# Reading a minibinder interface, edit by edit

The starting design is a 93-residue minibinder that rests its first and third helices against a bacterial cytidyltransferase-like domain-containing protein.

Starting design: SDEEAAIAAGFAAIILALQFLGALLEVDGLDEMSEEEFIAEIRKFVDKAKREGKKVDLKVFYRQVEQLLKHISPEAYENFRKAFKKVRKEYGQ

Target: MKANLGSIICTSGGFDPIHFGHISCFQESKKYGDTLVVIVNGDSFLEEKKGKAFMSLEQRCLIVSSIKNVDYVIPFEIKNDSTVIEALERIKPSFFTKGGDRYDEKTIAEWDICKKLNIKIITNVGNEKKETSSSNYLNAWSCVNTITNT

This is the structural model for those sequences.
């Protein structure tokens, strides 16, 4: 039996925690093709980015796999490499989508491999604004708890 | 109930399949991965689930893996298919 995935779109992120901006990104990404593959970064990526993972990789994958428009979820964790370059080399999608503060070759580590493999990078996907980032949500919550626990 | 158990076994299989696919994306020489290597890899994941007390619907596991793996490497897929047939028989499914 031949694989019949059509045009594949990949996107990636930590999703820790997931928020509306991520959902918007998935909805917009799916419009570019037939199969949306979401690559979920491992806990090492989150530790590097913000010091500590909020939810485990398994929990994040379970949540993302339950979201409308997501066809596949792939956990991806390479020792000493926080990018998804090797996953893109294997999947060879037609599109790689990013939203939020990932919009150019300086902010997208996978830019060069996408150009090499003729993967079209689509930026500014979704309605995500910086103020809706996972880190901003967690920081705002921590401040409230500190005030109420004194 | 039997229906709740079947749903749980299907859900466990989906999670195991995505973990399995993630592991395969990290394998050097996936195109050269043998049937015997796939048998060992499938056993590793299925046995892990069994140690965690999870029943896994292997038909669901196969369906979740097959399309993406075949897209990534038709050669690996053929060896996976042969390996899975043997493992499925080994586990009575």
């Amino acid at each position: 039996m031949k694989a019949n995935l059509g045009s594949i779109i990949c996107t990636s992120g930590g999703f820790d925690p997931i928020h509306f901006g991520h959902i918007s990104c998935f909805q917009e990404s799916k419009k570019y093709g037939d199969t949306l593959v979401v690559i979920v970064n491992g806990d090492s990526f989150l530790e590097e980015k913000k010091g500590k993972a909020f939810m485990s990789l398994e929990q994040r994958c379970l949540i993302v796999s339950s979201i409308k428009n997501v066809d596949y979820v792939i956990p991806f964790e390479i020792k000493n490499d926080s990018t998804v370059i090797e996953a893109l080399e294997r999947i060879k999608p037609s599109f790689f989508t990013k939203g939020g503060d990932r919009y150019d070759e300086k902010t997208i580590a996978e830019w060069d491999i996408c150009k090499k493999l003729n993967i079209k990078i689509i930026t500014n996907v979704g309605n995500e604004k910086k103020e809706t980032s996972s880190s901003n949500y967690l920081n705002a919550w921590s401040c409230v708890n500190t005030i109420t626990n004194t | 109930s039997d229906e709740e158990a079947a749903i749980a076994a299907g859900f466990a299989a989906i999670i195991l399949a995505l973990q399995f696919l993630g592991a395969l994306l990290e394998v050097d020489g996936l195109d050269e991965m043998s049937e015997e290597e796939f048998i060992a890899e499938i056993r590793k994941f299925v046995d892990k689930a069994k140690r965690e007390g999870k029943k896994v619907d292997l038909k669901v596991f196969y369906r979740q893996v097959e399309q993406l793996l075949k897209h990534i490497s038709p050669e690996a897929y053929e060896n996976f298919r042969k390996a899975f047939k043997k493992v499925r028989k080994e586990y009575g499914q």

All structures and binding changes here are a computational model's predictions, not experimental observations.

On binder helix 1, Phe11, Ile15 and Leu18 cover the area around target Cys61 and Leu62, while Leu25 and Glu26 lie against target Phe76. On helix 3, Leu68 meets target Tyr72 and Ile74, and Gln67, Lys70 and His71 reach the target's N-terminal stretch. Target Arg90 hydrogen-bonds to the binder's backbone where helix 1 ends, and binder Lys54 forms a salt bridge with target Glu58.

Each mutant is made from and compared with the baseline, the best design so far.

## 1. V27Q

True or false: the V27Q mutant is predicted to outperform the baseline in binding the target.

Result: False, the two roughly tie, and the edit is dropped. This loop residue hydrogen-bonds to target Arg90 through its backbone, which glutamine can do as well as valine. Binder Leu24 and Leu25 lose their backbone bonds to Arg90 at no evident cost.

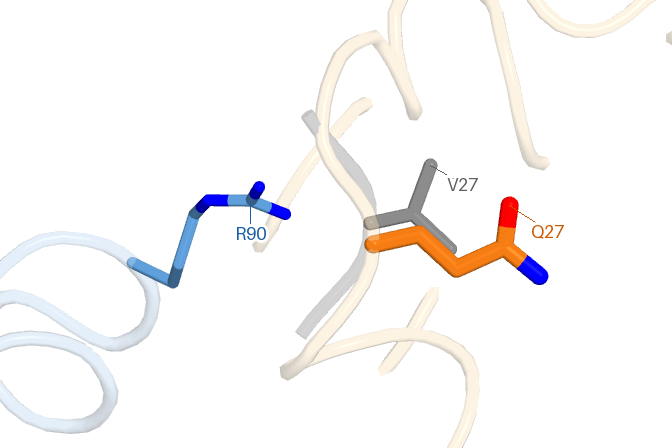
V27Q beside target Arg90, with the old side chain in gray, the new one in orange and the target in blue. Each close-up shows one of several predicted models, with close polar atoms joined by dashes; a bond that most other predictions lack is treated as absent in the text.

## 2. E26L/V27I

Compare the E26L/V27I mutant with the baseline: which is predicted to bind more tightly?

Result: The mutant, by a wide margin, so it becomes the baseline. At the end of helix 1, Leu26 keeps the glutamate's packing against target Phe76 and Ile78 but gives up its hydrogen bond to the backbone of target Glu77. Binder Ile27 retains the backbone bond to target Arg90, while Leu24 and Leu25 lose theirs.

Removing a negative charge from a hydrophobic patch beside an acidic residue plausibly explains the gain, although neither edit is tested alone.

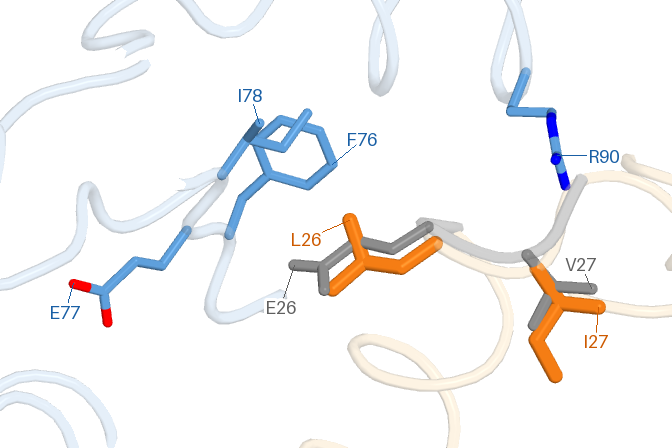
E26L/V27I with target Phe76, Glu77, Ile78 and Arg90.

## 3. L18A

Would L18A help or hurt the modelled interaction?

Result: Help, and Ala18 joins Leu26 and Ile27 in the baseline. Leu18, on helix 1, presses against target Cys61, Val73 and Pro75, whereas alanine only grazes Val73, Ile74 and Pro75. Binder Ile15 now reaches target Cys61, and binder Leu21 leaves target Ile74. A smaller side chain may let the helix settle more comfortably: a residue can make contacts and still be too bulky for its site.

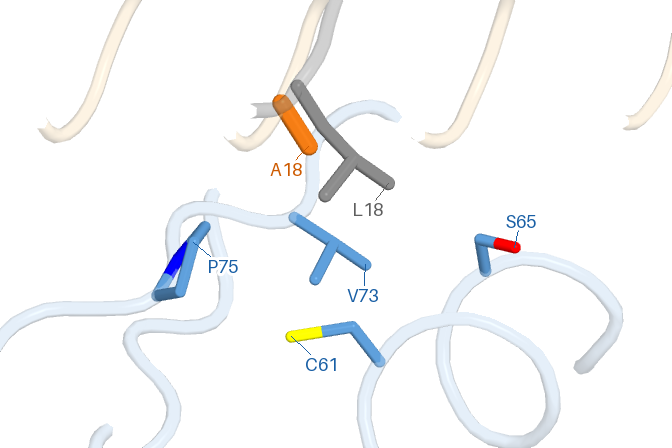
L18A with target Cys61, Ser65, Val73 and Pro75.

## 4. I14V/L25P

How would I14V/L25P change the binder's predicted engagement with the target?

Result: It weakens engagement greatly, and the baseline stands. On helix 1, Ile14 only brushes target Ser65, but Leu25 nestles among target Ile74, Phe76, Ala87 and Arg90. The mutant cannot be placed reliably on the target. Proline, which lacks the backbone NH used in helical hydrogen bonds, is the likelier cause, though the edits are not separated.

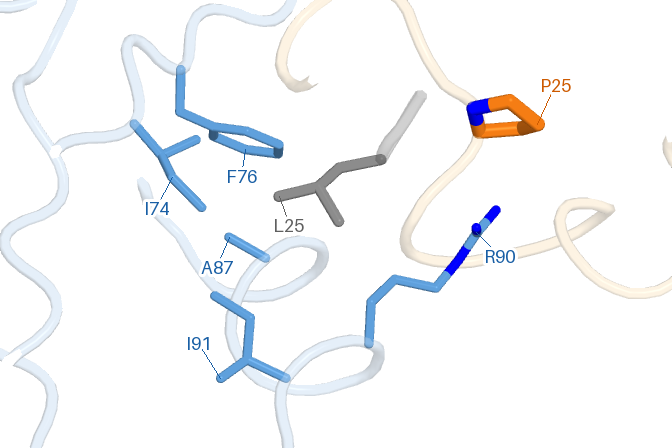
L25P laid onto the earlier design's pose, with target Ile74, Phe76, Ala87, Arg90 and Ile91.

## 5. L30Y

Does L30Y bring about stronger predicted binding than the baseline's?

Result: No, predicted binding weakens, so Leu30 stays. This loop leucine hardly reaches target Arg90, and tyrosine packs against it. Binder Leu25, however, loses target Ile74, Phe76 and Ala87, gaining Ile91 and a backbone bond to Arg90, while binder Leu21 regains Ile74. The disturbance to Leu25 may outweigh the additions.

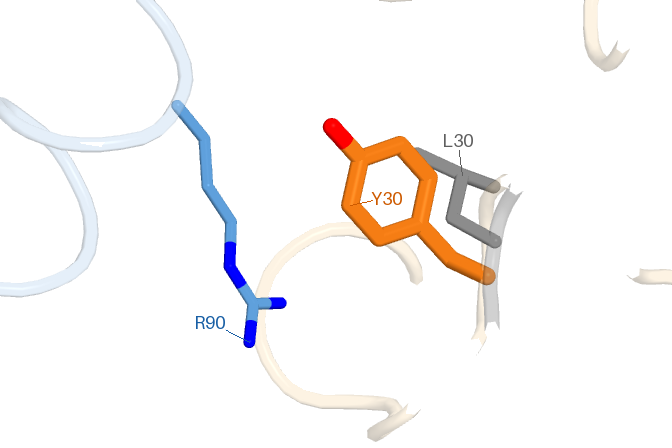
L30Y beside target Arg90.

## 6. L25R

True or false: the L25R mutant is expected to bind better than the baseline.

Result: False, it falls far short and is discarded. Leucine packs against target Ile74, Phe76, Ala87 and Arg90, but with arginine no dependable binding arrangement emerges. A positive charge is probably costly in this largely nonpolar site, especially beside the target's own arginine.

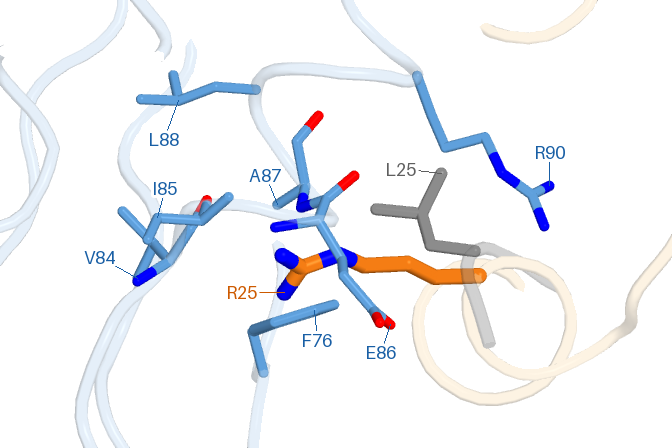
L25R laid onto the earlier design's pose, with target Phe76, Glu86, Ala87 and Arg90 among the residues drawn.

## 7. L25F/L26R

Compare the L25F/L26R mutant with the baseline: which binds more tightly in the model?

Result: Neither; they look equivalent, and the baseline is retained. Phe25 keeps the leucine's partners, adding target Ile91 and a backbone bond to Arg90. Binder Arg26 holds target Ile78 but lets go of Phe76. Elsewhere, binder Leu21 gains target Ile74, while binder Ile15 and Ile72 lose target Glu58 and Ile91, respectively.

Since arginine is tolerated here, the gain in mutant 2 may owe more to losing glutamate than to acquiring leucine.

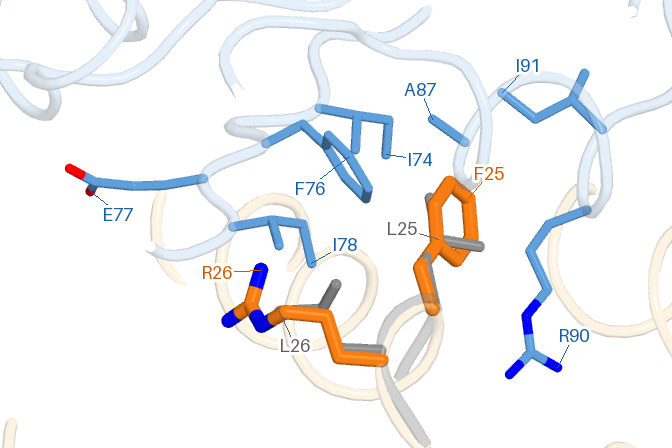
L25F/L26R with target Ile74, Phe76, Glu77, Ile78, Ala87, Arg90 and Ile91.

## 8. L24K

Would L24K help or hurt the predicted interaction?

Result: Hurt, badly, so Leu24 stays. Either side chain at this helix 1 position only skims target Arg90, and binder Leu25 loses target Ile74. So small a change does not explain so large a drop. Leucine may help support the binder's own fold in a way that charged lysine cannot.

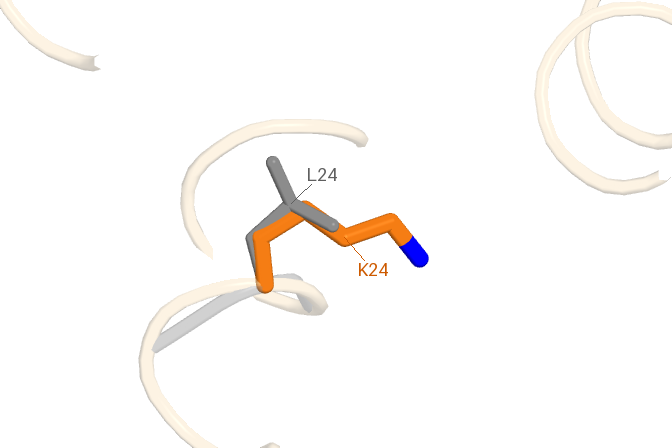
L24K, with no target residue near enough to be drawn.

## 9. L25F

How would L25F alone change the computed engagement?

Result: It leaves engagement about the same and is not kept. Phenylalanine again covers the leucine's site, reaches target Ile91 and bonds through its backbone to Arg90. Binder Leu21 gains target Ile74, and binder Tyr77 and Glu78 meet target Met1, but binder Ile72 loses target Ile91. The site apparently accepts a larger hydrophobic residue without rewarding it.

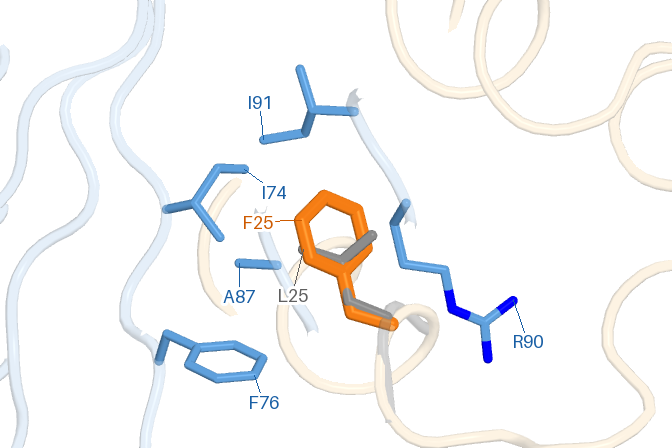
L25F with target Ile74, Phe76, Ala87, Arg90 and Ile91.

## 10. G22W/K70M

Does G22W/K70M give stronger modelled binding than the baseline?

Result: No, modelled binding weakens, and both edits are dropped. Gly22, on helix 1, makes only glancing contact with target Ile74 and Pro75, while tryptophan lies across Pro75, Phe76 and Glu77. On helix 3, Met70 keeps the lysine's contacts with target Met1 and Ala3 and adds Lys2.

Despite some further gains, binder Leu25 loses target Ala87, and binder Ile72 loses target Arg90 and Ile91. The bulky ring may prop the binder away from that target helix, though K70M could also contribute.

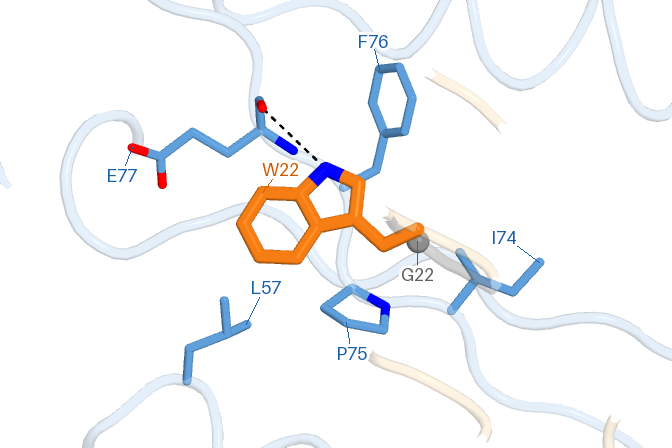
G22W with target Leu57, Ile74, Pro75, Phe76 and Glu77.

## 11. L25Q

True or false: the L25Q mutant is predicted to outperform the baseline.

Result: False, it underperforms severely, and Leu25 remains. Glutamine still meets target Phe76 and Arg90 but loses Ile74 and Ala87. Binder Leu24 gains a backbone bond to target Arg90, and binder Ile15 loses target Glu58. Glutamine is uncharged and close to leucine in size, which suggests that polarity itself suits this site poorly.

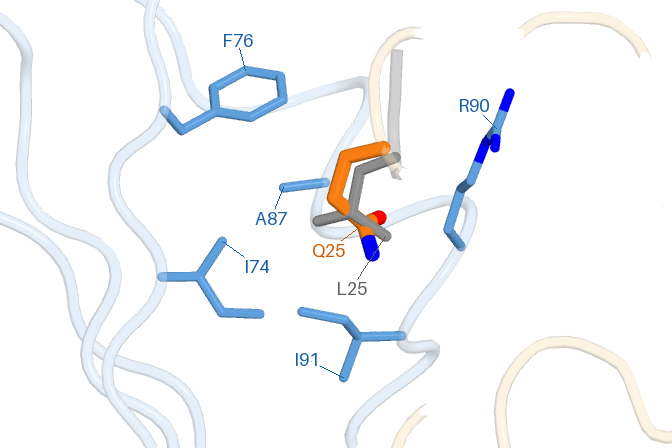
L25Q with target Ile74, Phe76, Ala87, Arg90 and Ile91.

## 12. Q19V/L25V

Compare the Q19V/L25V mutant with the baseline: which is expected to bind more tightly?

Result: The baseline, which carries on. On helix 1, Gln19 lightly touches target Glu58 and Pro75, and valine brushes only Pro75. Binder Val25 keeps target Phe76, Ala87 and Arg90 but misses Ile74. Binder Leu21 picks up that contact, and the backbones of Leu24 and Val25 bond to target Arg90.

Valine is shorter than leucine and less suited to helices, so reduced reach or a less stable helix could be responsible. Either edit may contribute.

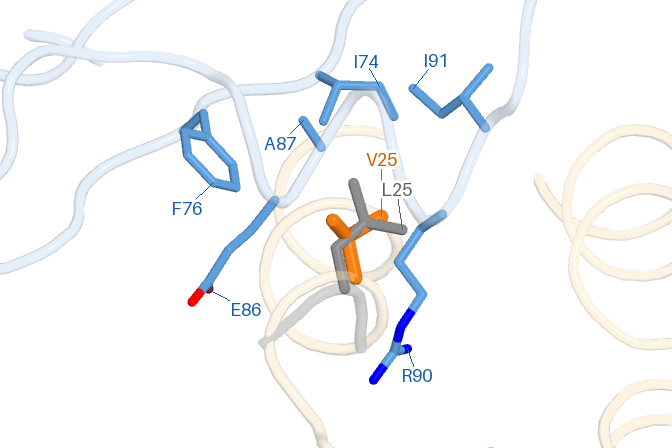
L25V with target Ile74, Phe76, Glu86, Ala87, Arg90 and Ile91.

## 13. A18I/I27W

Would A18I/I27W help or hurt the computed interaction?

Result: Hurt, by a large amount, and neither edit is kept. The binder adopts a different pose. Where Ala18 sits lightly on the target strand, isoleucine presses against target Cys61, Leu62 and Pro75. Binder Trp27 loses the backbone bond to target Arg90 and finds no lasting partner. Renewed crowding at position 18 would agree with mutant 3, but this pair alone cannot establish it.

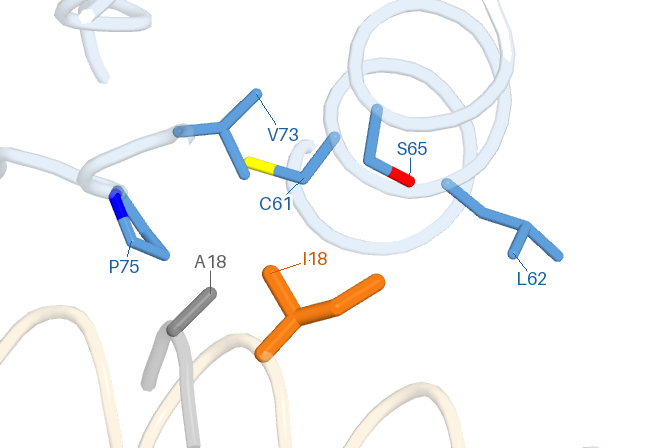
A18I with target Cys61, Leu62, Ser65, Val73 and Pro75.

## 14. I27W

How would I27W alone change the predicted engagement?

Result: It leaves engagement essentially unchanged, so Ile27 stays. Tryptophan preserves the backbone bond to target Arg90, and binder Leu25 gains target Ile91. This tolerance fits a position that works through its backbone. It also points to A18I, alone or in combination, as the source of the loss in mutant 13.

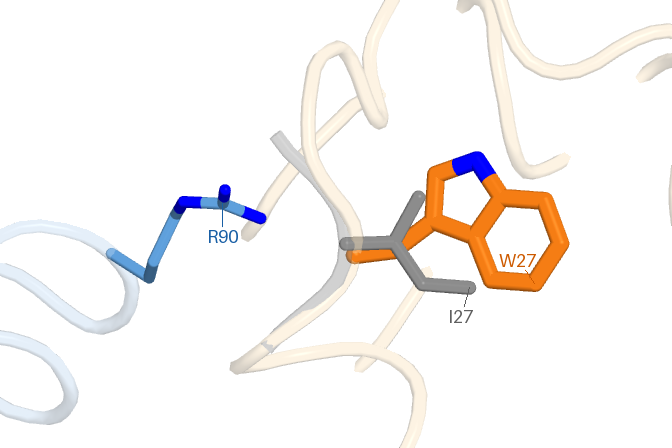
I27W beside target Arg90.

## 15. D57N

Does D57N bring about stronger computed binding?

Result: No; the prediction roughly matches the baseline, which is retained. Neither aspartate nor asparagine at this loop position keeps in contact with the target, so removing the charge probably matters little to the interface.

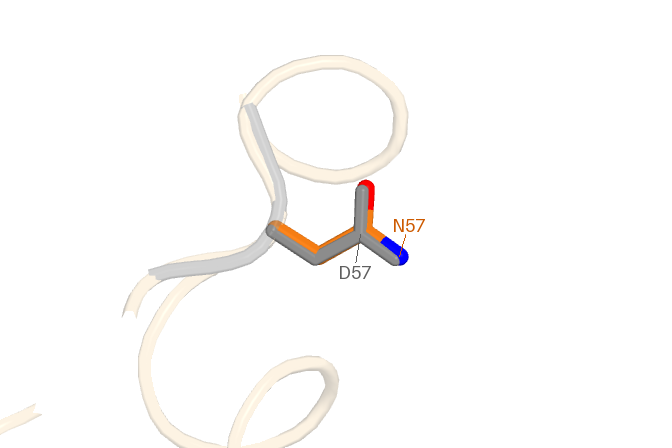
D57N, with no target residue close enough to be shown.

## 16. I15W/H71L

True or false: the I15W/H71L mutant would outperform the baseline in modelled binding.

Result: False, it underperforms and is set aside. On helix 1, Trp15 keeps the isoleucine's contacts with target Glu58 and Cys61 but trades Leu62 for Leu57 and Pro75. On helix 3, Leu71 keeps target Ile8, exchanges Leu5 for Gly6 and Thr35, and cannot make the histidine's hydrogen bond to the Ile91 backbone.

Other packing shifts too: binder Ile14 gains target Leu62, for instance, while binder Leu25 loses target Phe76. The missing hydrogen bond and the tryptophan's bulk are both plausible causes.

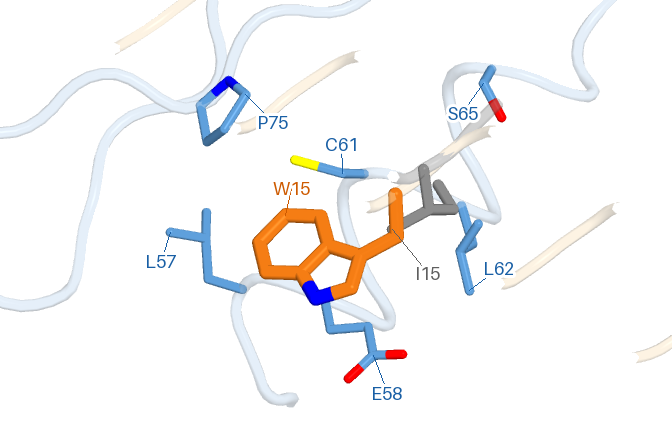
I15W with target Leu57, Glu58, Cys61, Leu62, Ser65 and Pro75.

## 17. F11H

Compare the F11H mutant with the baseline: which is predicted to bind more tightly?

Result: Neither; they come out about even, and Phe11 stays. This helix 1 phenylalanine rests on target Leu62, which the smaller, more polar histidine scarcely reaches. That contact seems to contribute little.

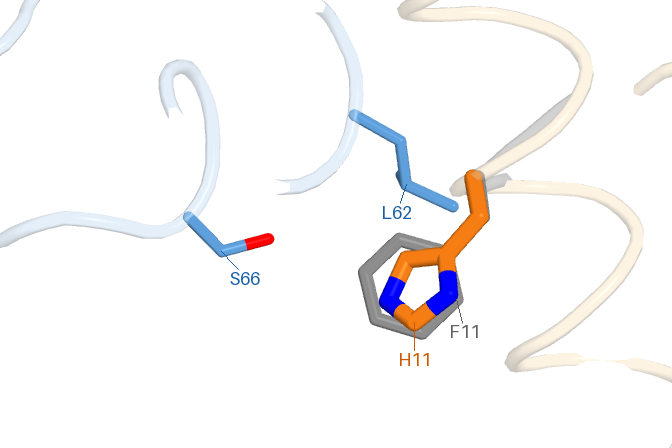
F11H with target Leu62 and Ser66.

## What this target wants from a binder

The best design overall is mutant 3, which carries L18A/E26L/V27I. It is predicted to bind far better than the start, and its interface is modelled with confidence.

Final design: SDEEAAIAAGFAAIILAAQFLGALLLIDGLDEMSEEEFIAEIRKFVDKAKREGKKVDLKVFYRQVEQLLKHISPEAYENFRKAFKKVRKEYGQ

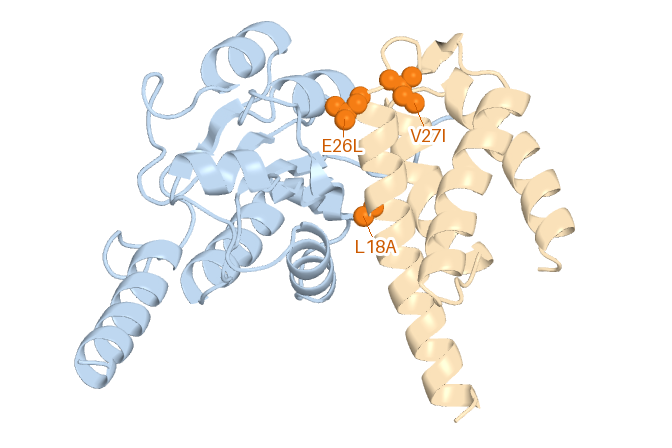
The final complex, with the target in pale blue, the binder in pale orange and side chains that differ from the start as orange spheres.

The predictions favor a sizeable hydrophobic residue at binder position 25, facing target Ile74, Phe76, Ala87 and Arg90. Leucine and phenylalanine serve about equally, while glutamine and arginine fare far worse. Proline and valine also lose, each alongside another edit. Next door, binder position 24 favors leucine over lysine despite little target contact.

Binder position 18 favors small alanine. Position 26, beside target Phe76 and Ile78, takes leucine or arginine and appears better without glutamate. Position 27 offers its backbone to target Arg90 and accepts varied side chains, and positions 11 and 57 tolerate the edits tried.

Binder Ile15, the Lys54 salt bridge and the helix 3 face, including Leu68, His71 and Ile72, complete the interface, though none is tested alone. The predictions favor preserving this hydrophobic fit and avoiding added bulk at positions 15, 22 and 30, where mutants bearing large aromatic rings gain local contacts but disturb the packing of Leu25.